Designing a nanobody against ribosomal protein uL10

The target is uL10, a protein of the large ribosomal subunit, from Bacteroidota. Its site comprises two helical stretches and an adjoining loop, where small and nonpolar residues lie among charged ones.

Target sequence: MRKEDKGNIIAQLGEVLNEYAHFYLVDVTGLNAATTSAMRRKCFQSEIKMVVVKNTLLHKALEAAETDYTPLYDCLKGTTAVLFANTANAPAKLLKDFTKDGMPALKAAYAEEGFYVGADQLEALTAIKSKDEVIAEIVALLQSPAKNVLSALQSGGNTIHGVLKTLGERPE

Starting nanobody: QLQLVESGGGLVQAGGSMRLSCAASGTITYYFMGWHRQAPGKQRELVAKIFSKMIRYDDSVKGRFTISRDNTKNTVYLQMNSLKVEDTAVYYCAAEDIDDPDGKYWGQGTQVTVSS

Predicted complex (target, then binder):
Amino acid sequence: MRKEDKGNIIAQLGEVLNEYAHFYLVDVTGLNAATTSAMRRKCFQSEIKMVVVKNTLLHKALEAAETDYTPLYDCLKGTTAVLFANTANAPAKLLKDFTKDGMPALKAAYAEEGFYVGADQLEALTAIKSKDEVIAEIVALLQSPAKNVLSALQSGGNTIHGVLKTLGERPE
Amino acid sequence: QLQLVESGGGLVQAGGSMRLSCAASGTITYYFMGWHRQAPGKQRELVAKIFSKMIRYDDSVKGRFTISRDNTKNTVYLQMNSLKVEDTAVYYCAAEDIDDPDGKYWGQGTQVTVSS
């Protein structure tokens, strides 16, 4: 691969990193062409951008990004697909429904400004709610009996994302 | 072998502005270009980094410093506004080859002194 091509790929990854709020690093090692095509179709249908790229180029793009993606660097090995989304749990739901016999496998994710490292984080990622989903739940609770709504609001994980265990030391 | 020469440093009062320039001996298109600084007794630290449209700033300078580049002149700039005494340091231009982690080049540095 020529240096200009590497430069263009890194720049394009930088643009995609700015376009999407969340992304997942997924191990796709050994997937056959039929399975890979099925995965791409499901990603497209779910408004997920799937990109397969060399780990060294992805690493360079992450290093140049404004956000510190250091927690993800050790996951950049094997064959990596990046699933970009603006709905935080969409790639997690896709992986939960699509994965057979442990592949494709979650490596890590950056979602709702938090880092999730390891395949065992998939359930936590499916449970993440977007800002819109949180607002919709608050509106629904406000329309229910007042006692139940007040209790739910006081216990809700609304904008207090800093207490989410997914954030390492520095939520927000 | 890329050579980097910084200019524009000097003495400035707190709250003032200064623009640093870094002239490169060749094309900078395929390099991560950046500015680092080293205050007396401290380690050299990243100030700002640029490649294509990707820009990263250290938190201590966000909103006050702006990195830019002109590929036709092979030059990188650091516009420093609202300068503080703690910005006093030697500022180094750096170039890192996108393809080679060992291909990192440094200038000789330019002194910036911010007086209160």

All structures and binding outcomes here are computer predictions, not measurements. Numbering runs sequentially along each chain, without an antibody scheme. Substitutions are always in the binder, and each mutant is compared with the parent sequence, the best design up to that point.

1. Q: P101 in CDR3 makes no steady contact with the target. What does P101→I do? A: Predicted affinity is essentially unchanged, and the parent sequence stays. Isoleucine finds no steady partner either, which may explain the indifference, although binder D99 stops packing against target K3.

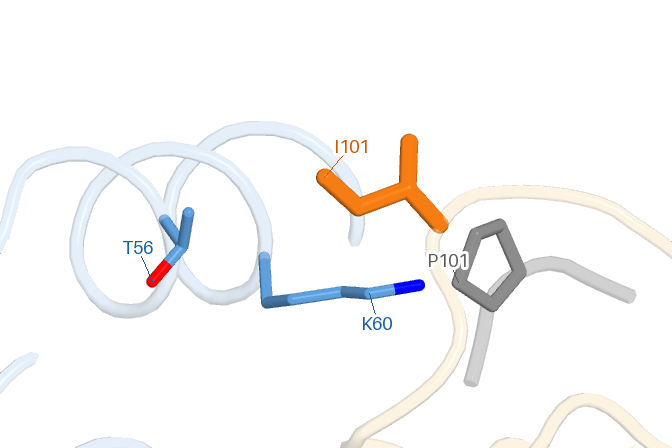
P101→I near target T56 and K60, with the old side chain gray, the new one orange and target residues blue. In every panel, a dashed line is a polar contact in that particular model; the text counts only contacts that most of the models share.

2. Q: F32 in CDR1 rests against target I10, K60 and A64. How does F32→I fare? A: It scores level with the parent sequence and is not kept. The smaller isoleucine only grazes K60 and A64, but a new hydrogen bond from binder K49 to the target's E63 backbone may compensate.

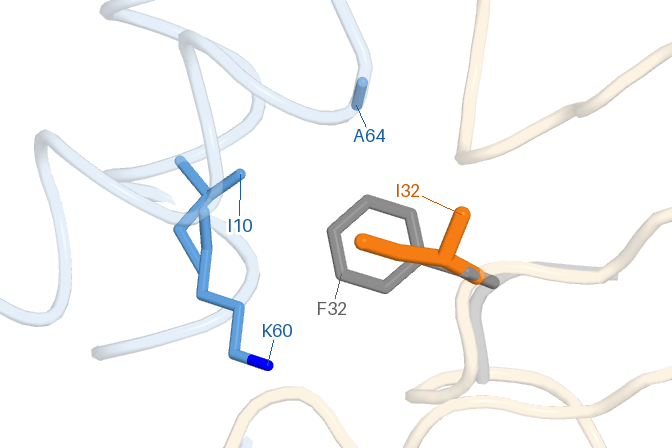
F32→I beside target I10, K60 and A64.

3. Q: Y30 in CDR1 lies against target K3 and E4, while R56 in CDR2 contacts target A65 and E66 and hydrogen-bonds to the E63 backbone. What follows from Y30→R/R56→K? A: Predicted affinity falls sharply. No reliable binding arrangement emerges, so the loss could reflect the missing aromatic ring, lysine's more limited hydrogen bonding, or both.

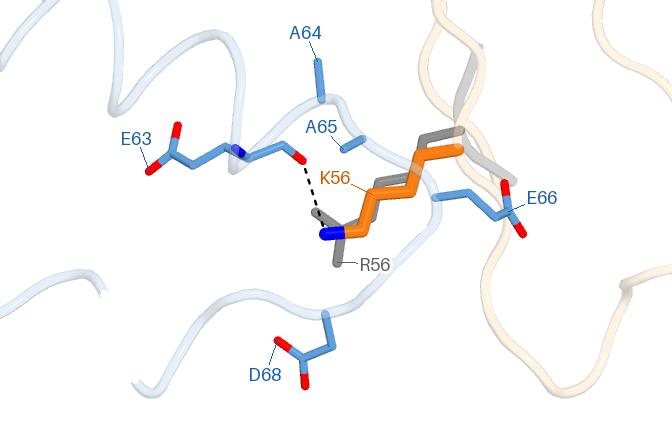
R56→K beside target E63, A65, E66 and D68.

4. Q: S52 in CDR2 only brushes target A11, F32 contacts target I10, K60 and A64, and P101 has no steady partner. What about F32→I/S52→K/P101→I? A: The modelled interface improves, and all three substitutions carry forward. K52 lies against target G7 and A11, I32 contacts K60, I101 grazes T56, and binder R56 reaches target D68. Since the other two substitutions are neutral alone, lysine's long chain covering small helix residues is a plausible cause, though it is not tested separately.

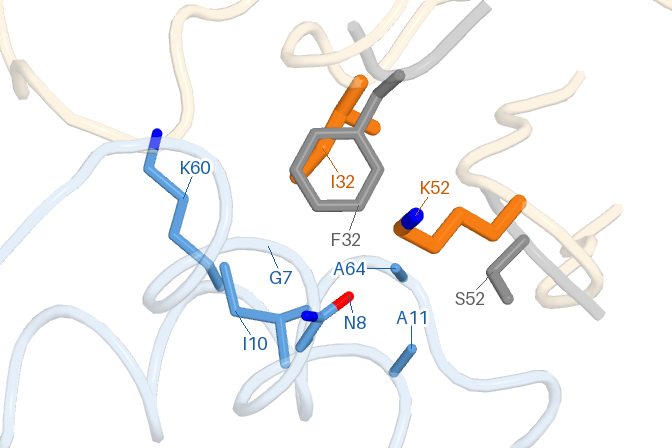
F32→I/S52→K with target G7, A11, K60 and A64.

5. Q: I98 in CDR3 nestles against target K3, K6 and I10. What is the effect of I98→Q? A: The mutant is predicted to bind much more weakly and cannot be placed with confidence. A polar amide probably suits the hydrocarbon surface of I10 and the lysine stems poorly.

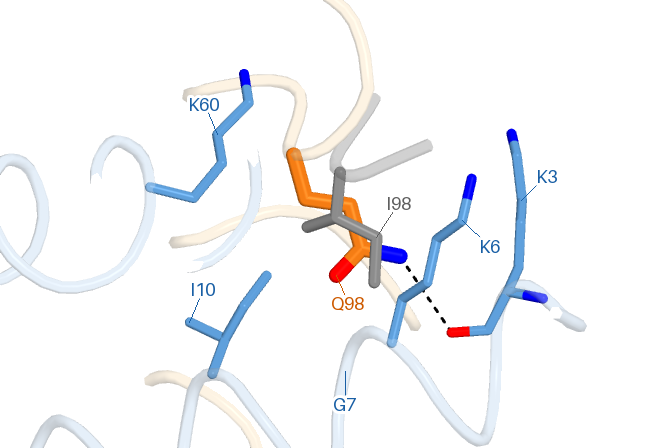
I98→Q among target K3, K6 and I10.

6. Q: Binder R56 now spans target A65, E66 and D68, with a salt bridge to D68 and a hydrogen bond to the E63 backbone. How does R56→N compare? A: It scores far below the parent sequence, with no dependable pose. Short, neutral asparagine presumably lacks the reach and charge to engage this acidic loop.

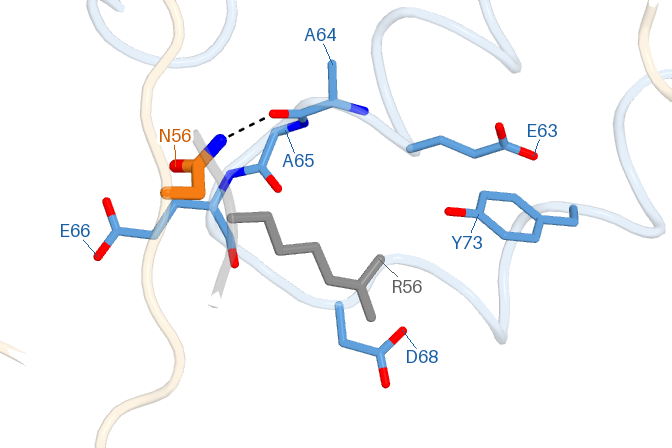
R56→N near target E63, A65, E66 and D68.

7. Q: In CDR1, Y30 contacts target K3 and E4, and I32 contacts target K60. What happens with Y30→E/I32→W? A: The modelled interface deteriorates severely, leaving the binder's position uncertain. Lost tyrosine packing or crowding by tryptophan could be responsible.

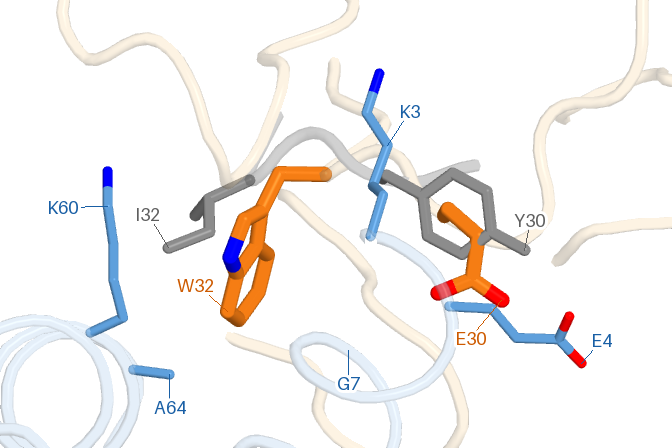
Y30→E/I32→W with target K3, E4 and K60.

8. Q: In CDR2, K52 covers target G7 and A11, while M54 touches target I10, G14, A61 and A64. What does K52→S/M54→L bring? A: Predicted affinity falls steeply. Serine merely skims A11, leucine retains only G14 and A64, and binder D99 loses its packing against target K6. Thinner coverage of the helices is a likely cause, but neither substitution is isolated.

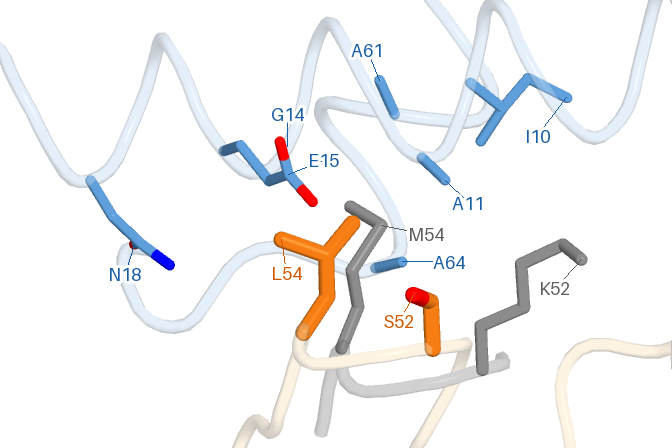
K52→S/M54→L near target I10, A11, G14 and A64.

9. Q: Binder Y30 meets target K3 and E4, and M54 bridges both target helices. How does Y30→R/M54→T turn out? A: Much weaker binding is predicted, without a trustworthy structure. Arginine may be unwelcome beside positively charged K3, and threonine may be too short to bridge the helices.

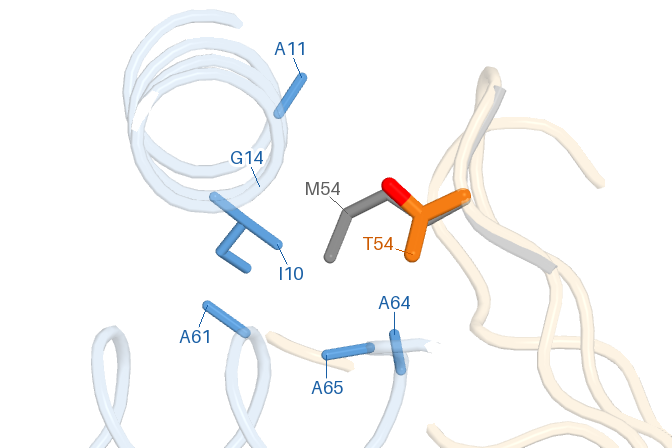
M54→T laid onto the parent's pose, near target I10, G14, A61 and A64.

10. Q: K49 in CDR2 forms a salt bridge with target E63, E96 in CDR3 forms one with target K60, and R56 holds the target loop. What comes of K49→R/R56→Q/E96→D? A: This mutant scores far below the parent sequence and has no convincing placement. Losing R56 is a reasonable suspect, given mutant 6, though the three effects cannot be separated.

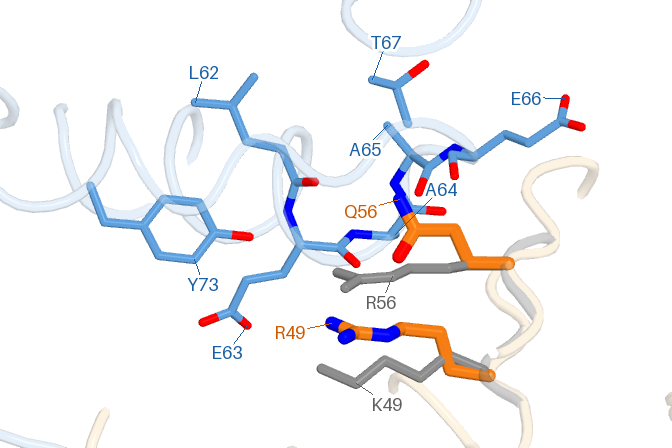
K49→R/R56→Q laid onto the parent's pose, near target E63, A65 and E66.

11. Q: Binder E96 pairs with target K60 but also sits near the like-charged E63. What does E96→D do alone? A: Predicted affinity rises, and D96 joins the parent sequence. Both charge interactions persist. Binder K49 gains a hydrogen bond to the E63 backbone, while binder D99 gains a salt bridge to target K3 and loses packing against K6. The shorter acid may let its neighbours settle more favorably.

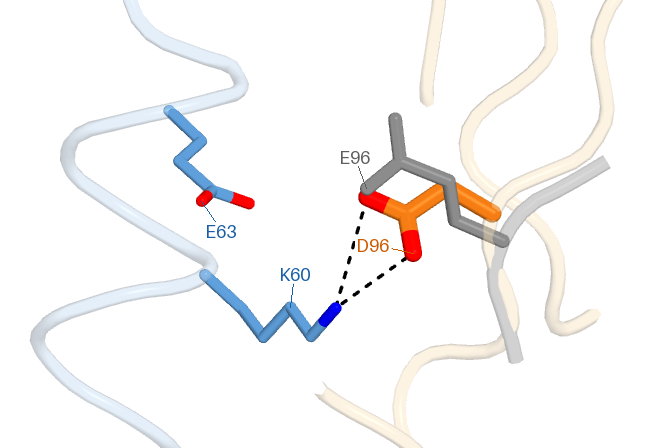
E96→D beside target K60 and E63.

12. Q: D99 in CDR3 leans on target K3 and forms salt bridges with K3 and K6. What results from D99→L? A: The modelled interface deteriorates greatly, and no pose is reliable. Leucine is similarly branched but uncharged, suggesting that negative charge matters beside these lysines.

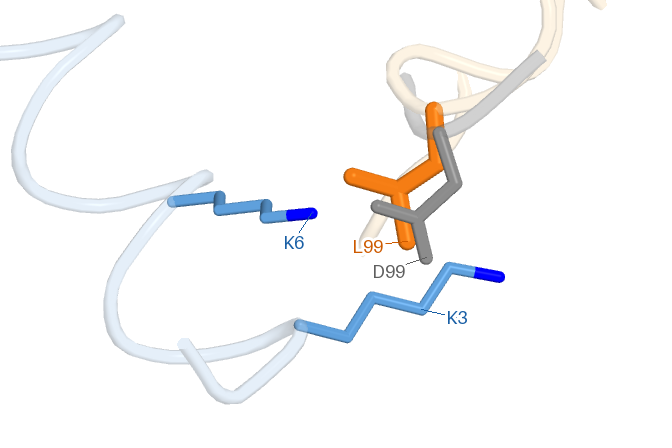
D99→L beside target K3 and K6.

13. Q: F51 in CDR2 covers target G7 and I10, D96 pairs with target K60, and I101 grazes that lysine. How does F51→Y/D96→E/I101→P perform? A: It is predicted to bind far more weakly, with its arrangement unresolved. Reversing the favorable change at 96 probably contributes, and tyrosine's hydroxyl may fit badly on a nonpolar patch.

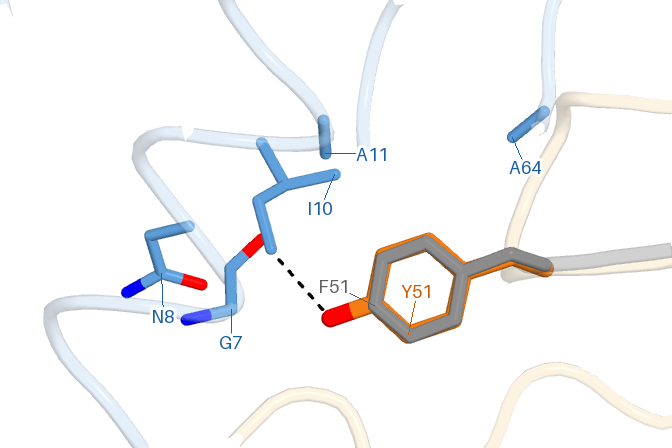
F51→Y near target G7, I10 and A11.

14. Q: Binder K52 contacts target G7 and A11, and R56 lies along target A65, E66 and D68. Where does K52→D/R56→V land? A: It scores below the parent sequence. Aspartate keeps only A11, and valine only E66. Binder M54 loses target A61 and D99 its salt bridge to K3, while binder K49 gains target A64 and framework K62 pairs with E66. These gains apparently fail to replace what the two long side chains provide.

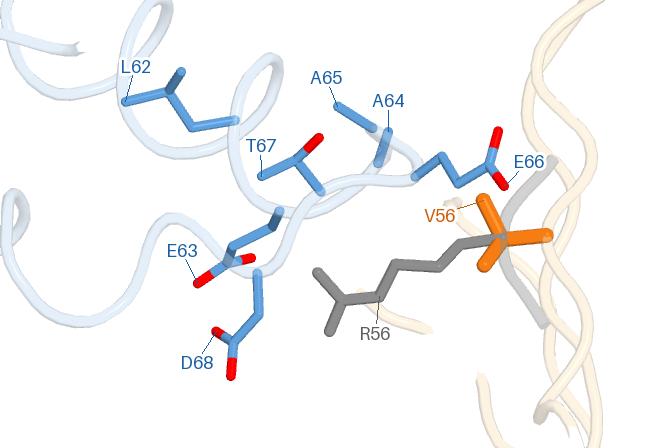
R56→V near target A65, E66 and D68.

15. Q: Binder Y30 touches target K3 and E4, I98 touches target K3, K6 and I10, and D100 in CDR3 skims target K60. What about Y30→R/I98→V/D100→Y? A: Predicted affinity falls a long way, and the contacts cannot be read reliably. Removing the ring at 30 and trimming I98 may both weaken packing around K3, while the role of Y100 is unknown.

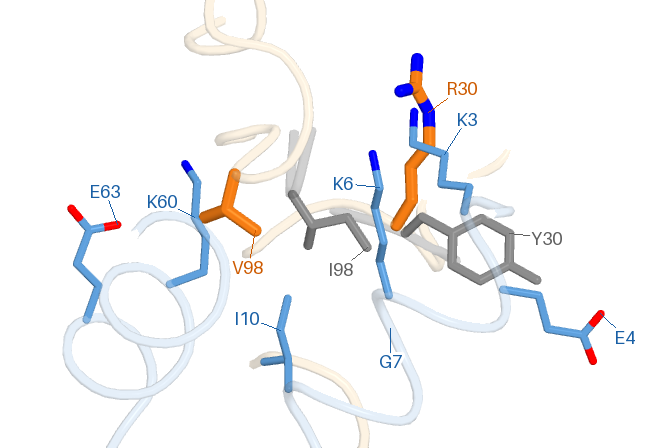
Y30→R/I98→V laid onto the parent's pose, near target K3, E4, K6 and I10.

16. Q: T29 in CDR1 has no steady target contact, while M54 touches target I10, G14, A61 and A64. What does T29→D/M54→L do? A: The mutant is predicted to bind more tightly, and both substitutions are kept. L54 contacts target A11, G14, E15 and A64, binder F51 gains A11, and D29 has no steady partner. Repacking may help, as may longer-range attraction between D29 and target lysines. Leucine also appears in mutant 8, so its value may depend on context, such as retaining K52.

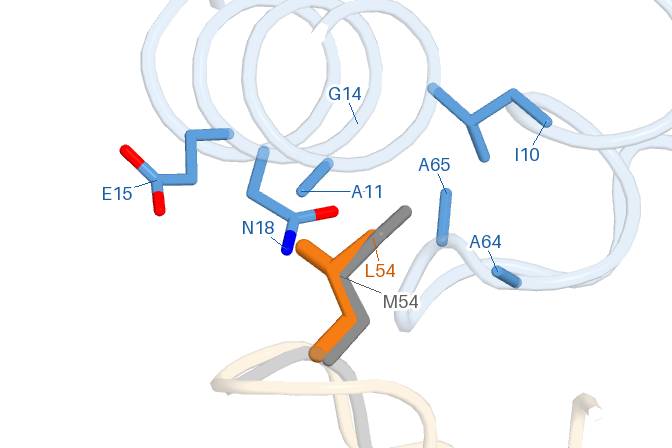
M54→L among target A11, G14, E15 and A64.

17. Q: Binder Y30 rests on target K3 and E4, and R56 follows the target loop, pairing with D68. How does Y30→N/R56→W fare? A: It scores far below the parent sequence, with no credible pose. Asparagine offers less packing surface and tryptophan cannot form a salt bridge, so either could be costly.

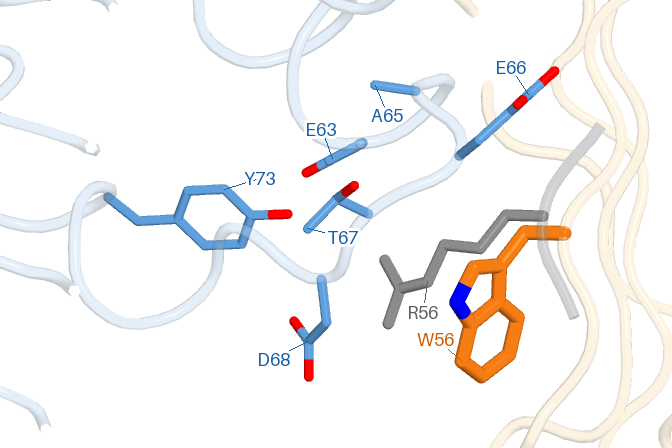
R56→W near target A65, E66 and D68.

18. Q: L54 in CDR2 sits against target A11, G14, E15 and A64. What is the effect of L54→R? A: The modelled interface deteriorates sharply. Arginine hydrogen-bonds to the G14 backbone and contacts G14, E15 and A65, but leaves A11 and A64. Binder F51 also loses A11, although binder I32 gains A64. The new polar bond seems a poor exchange for nonpolar packing between the helices.

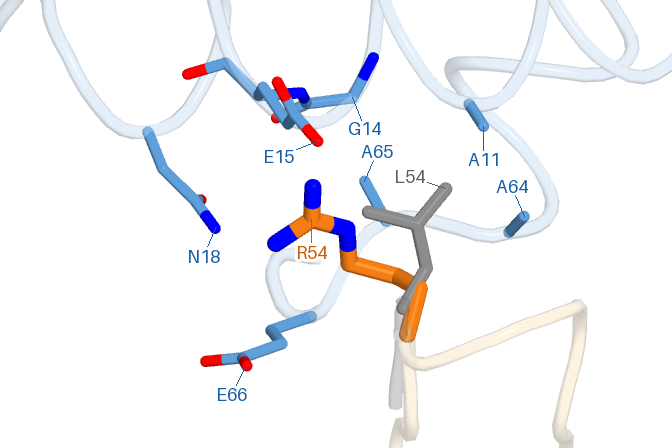
L54→R near target A11, G14, E15, A64 and A65.

The best design is mutant 16, which carries T29→D/F32→I/S52→K/M54→L/E96→D/P101→I. It is predicted to bind far more tightly than the starting nanobody, with a confidently modelled interface.

Final sequence: QLQLVESGGGLVQAGGSMRLSCAASGTIDYYIMGWHRQAPGKQRELVAKIFKKLIRYDDSVKGRFTISRDNTKNTVYLQMNSLKVEDTAVYYCAADDIDDIDGKYWGQGTQVTVSS

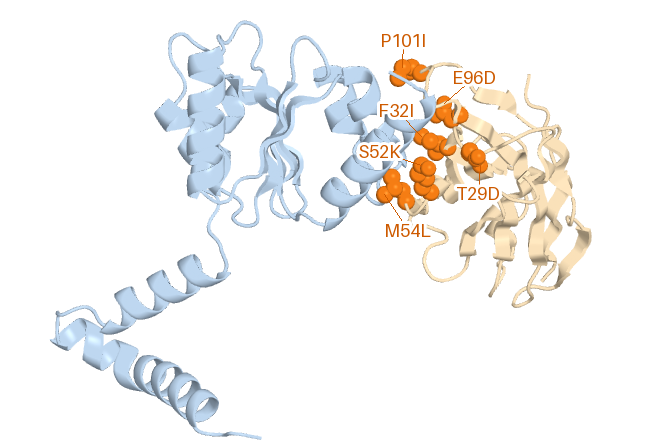
The final complex, with the target pale blue, the binder pale orange and side chains that differ from the start as orange spheres.

Against this target, the predictions favor a nonpolar centre bordered by complementary charges. Binder F51, L54, I98 and the long chain of K52 cover the helical surface around target G7, I10, A11, G14 and A64, while aromatic Y30 rests on target K3 and E4. Aspartates suit CDR3: D96 pairs with target K60, D97 with K3, and D99 with K3 and K6. Long, positive side chains suit the acidic edge, where binder R56 reaches target D68 and binder K49 bonds to the E63 backbone.

The predictions disfavor glutamine at binder position 98, arginine at 54, and removing the charge at 56 or 99. Replacing Y30 or F51 also looks risky, although those substitutions appear only in combination with others.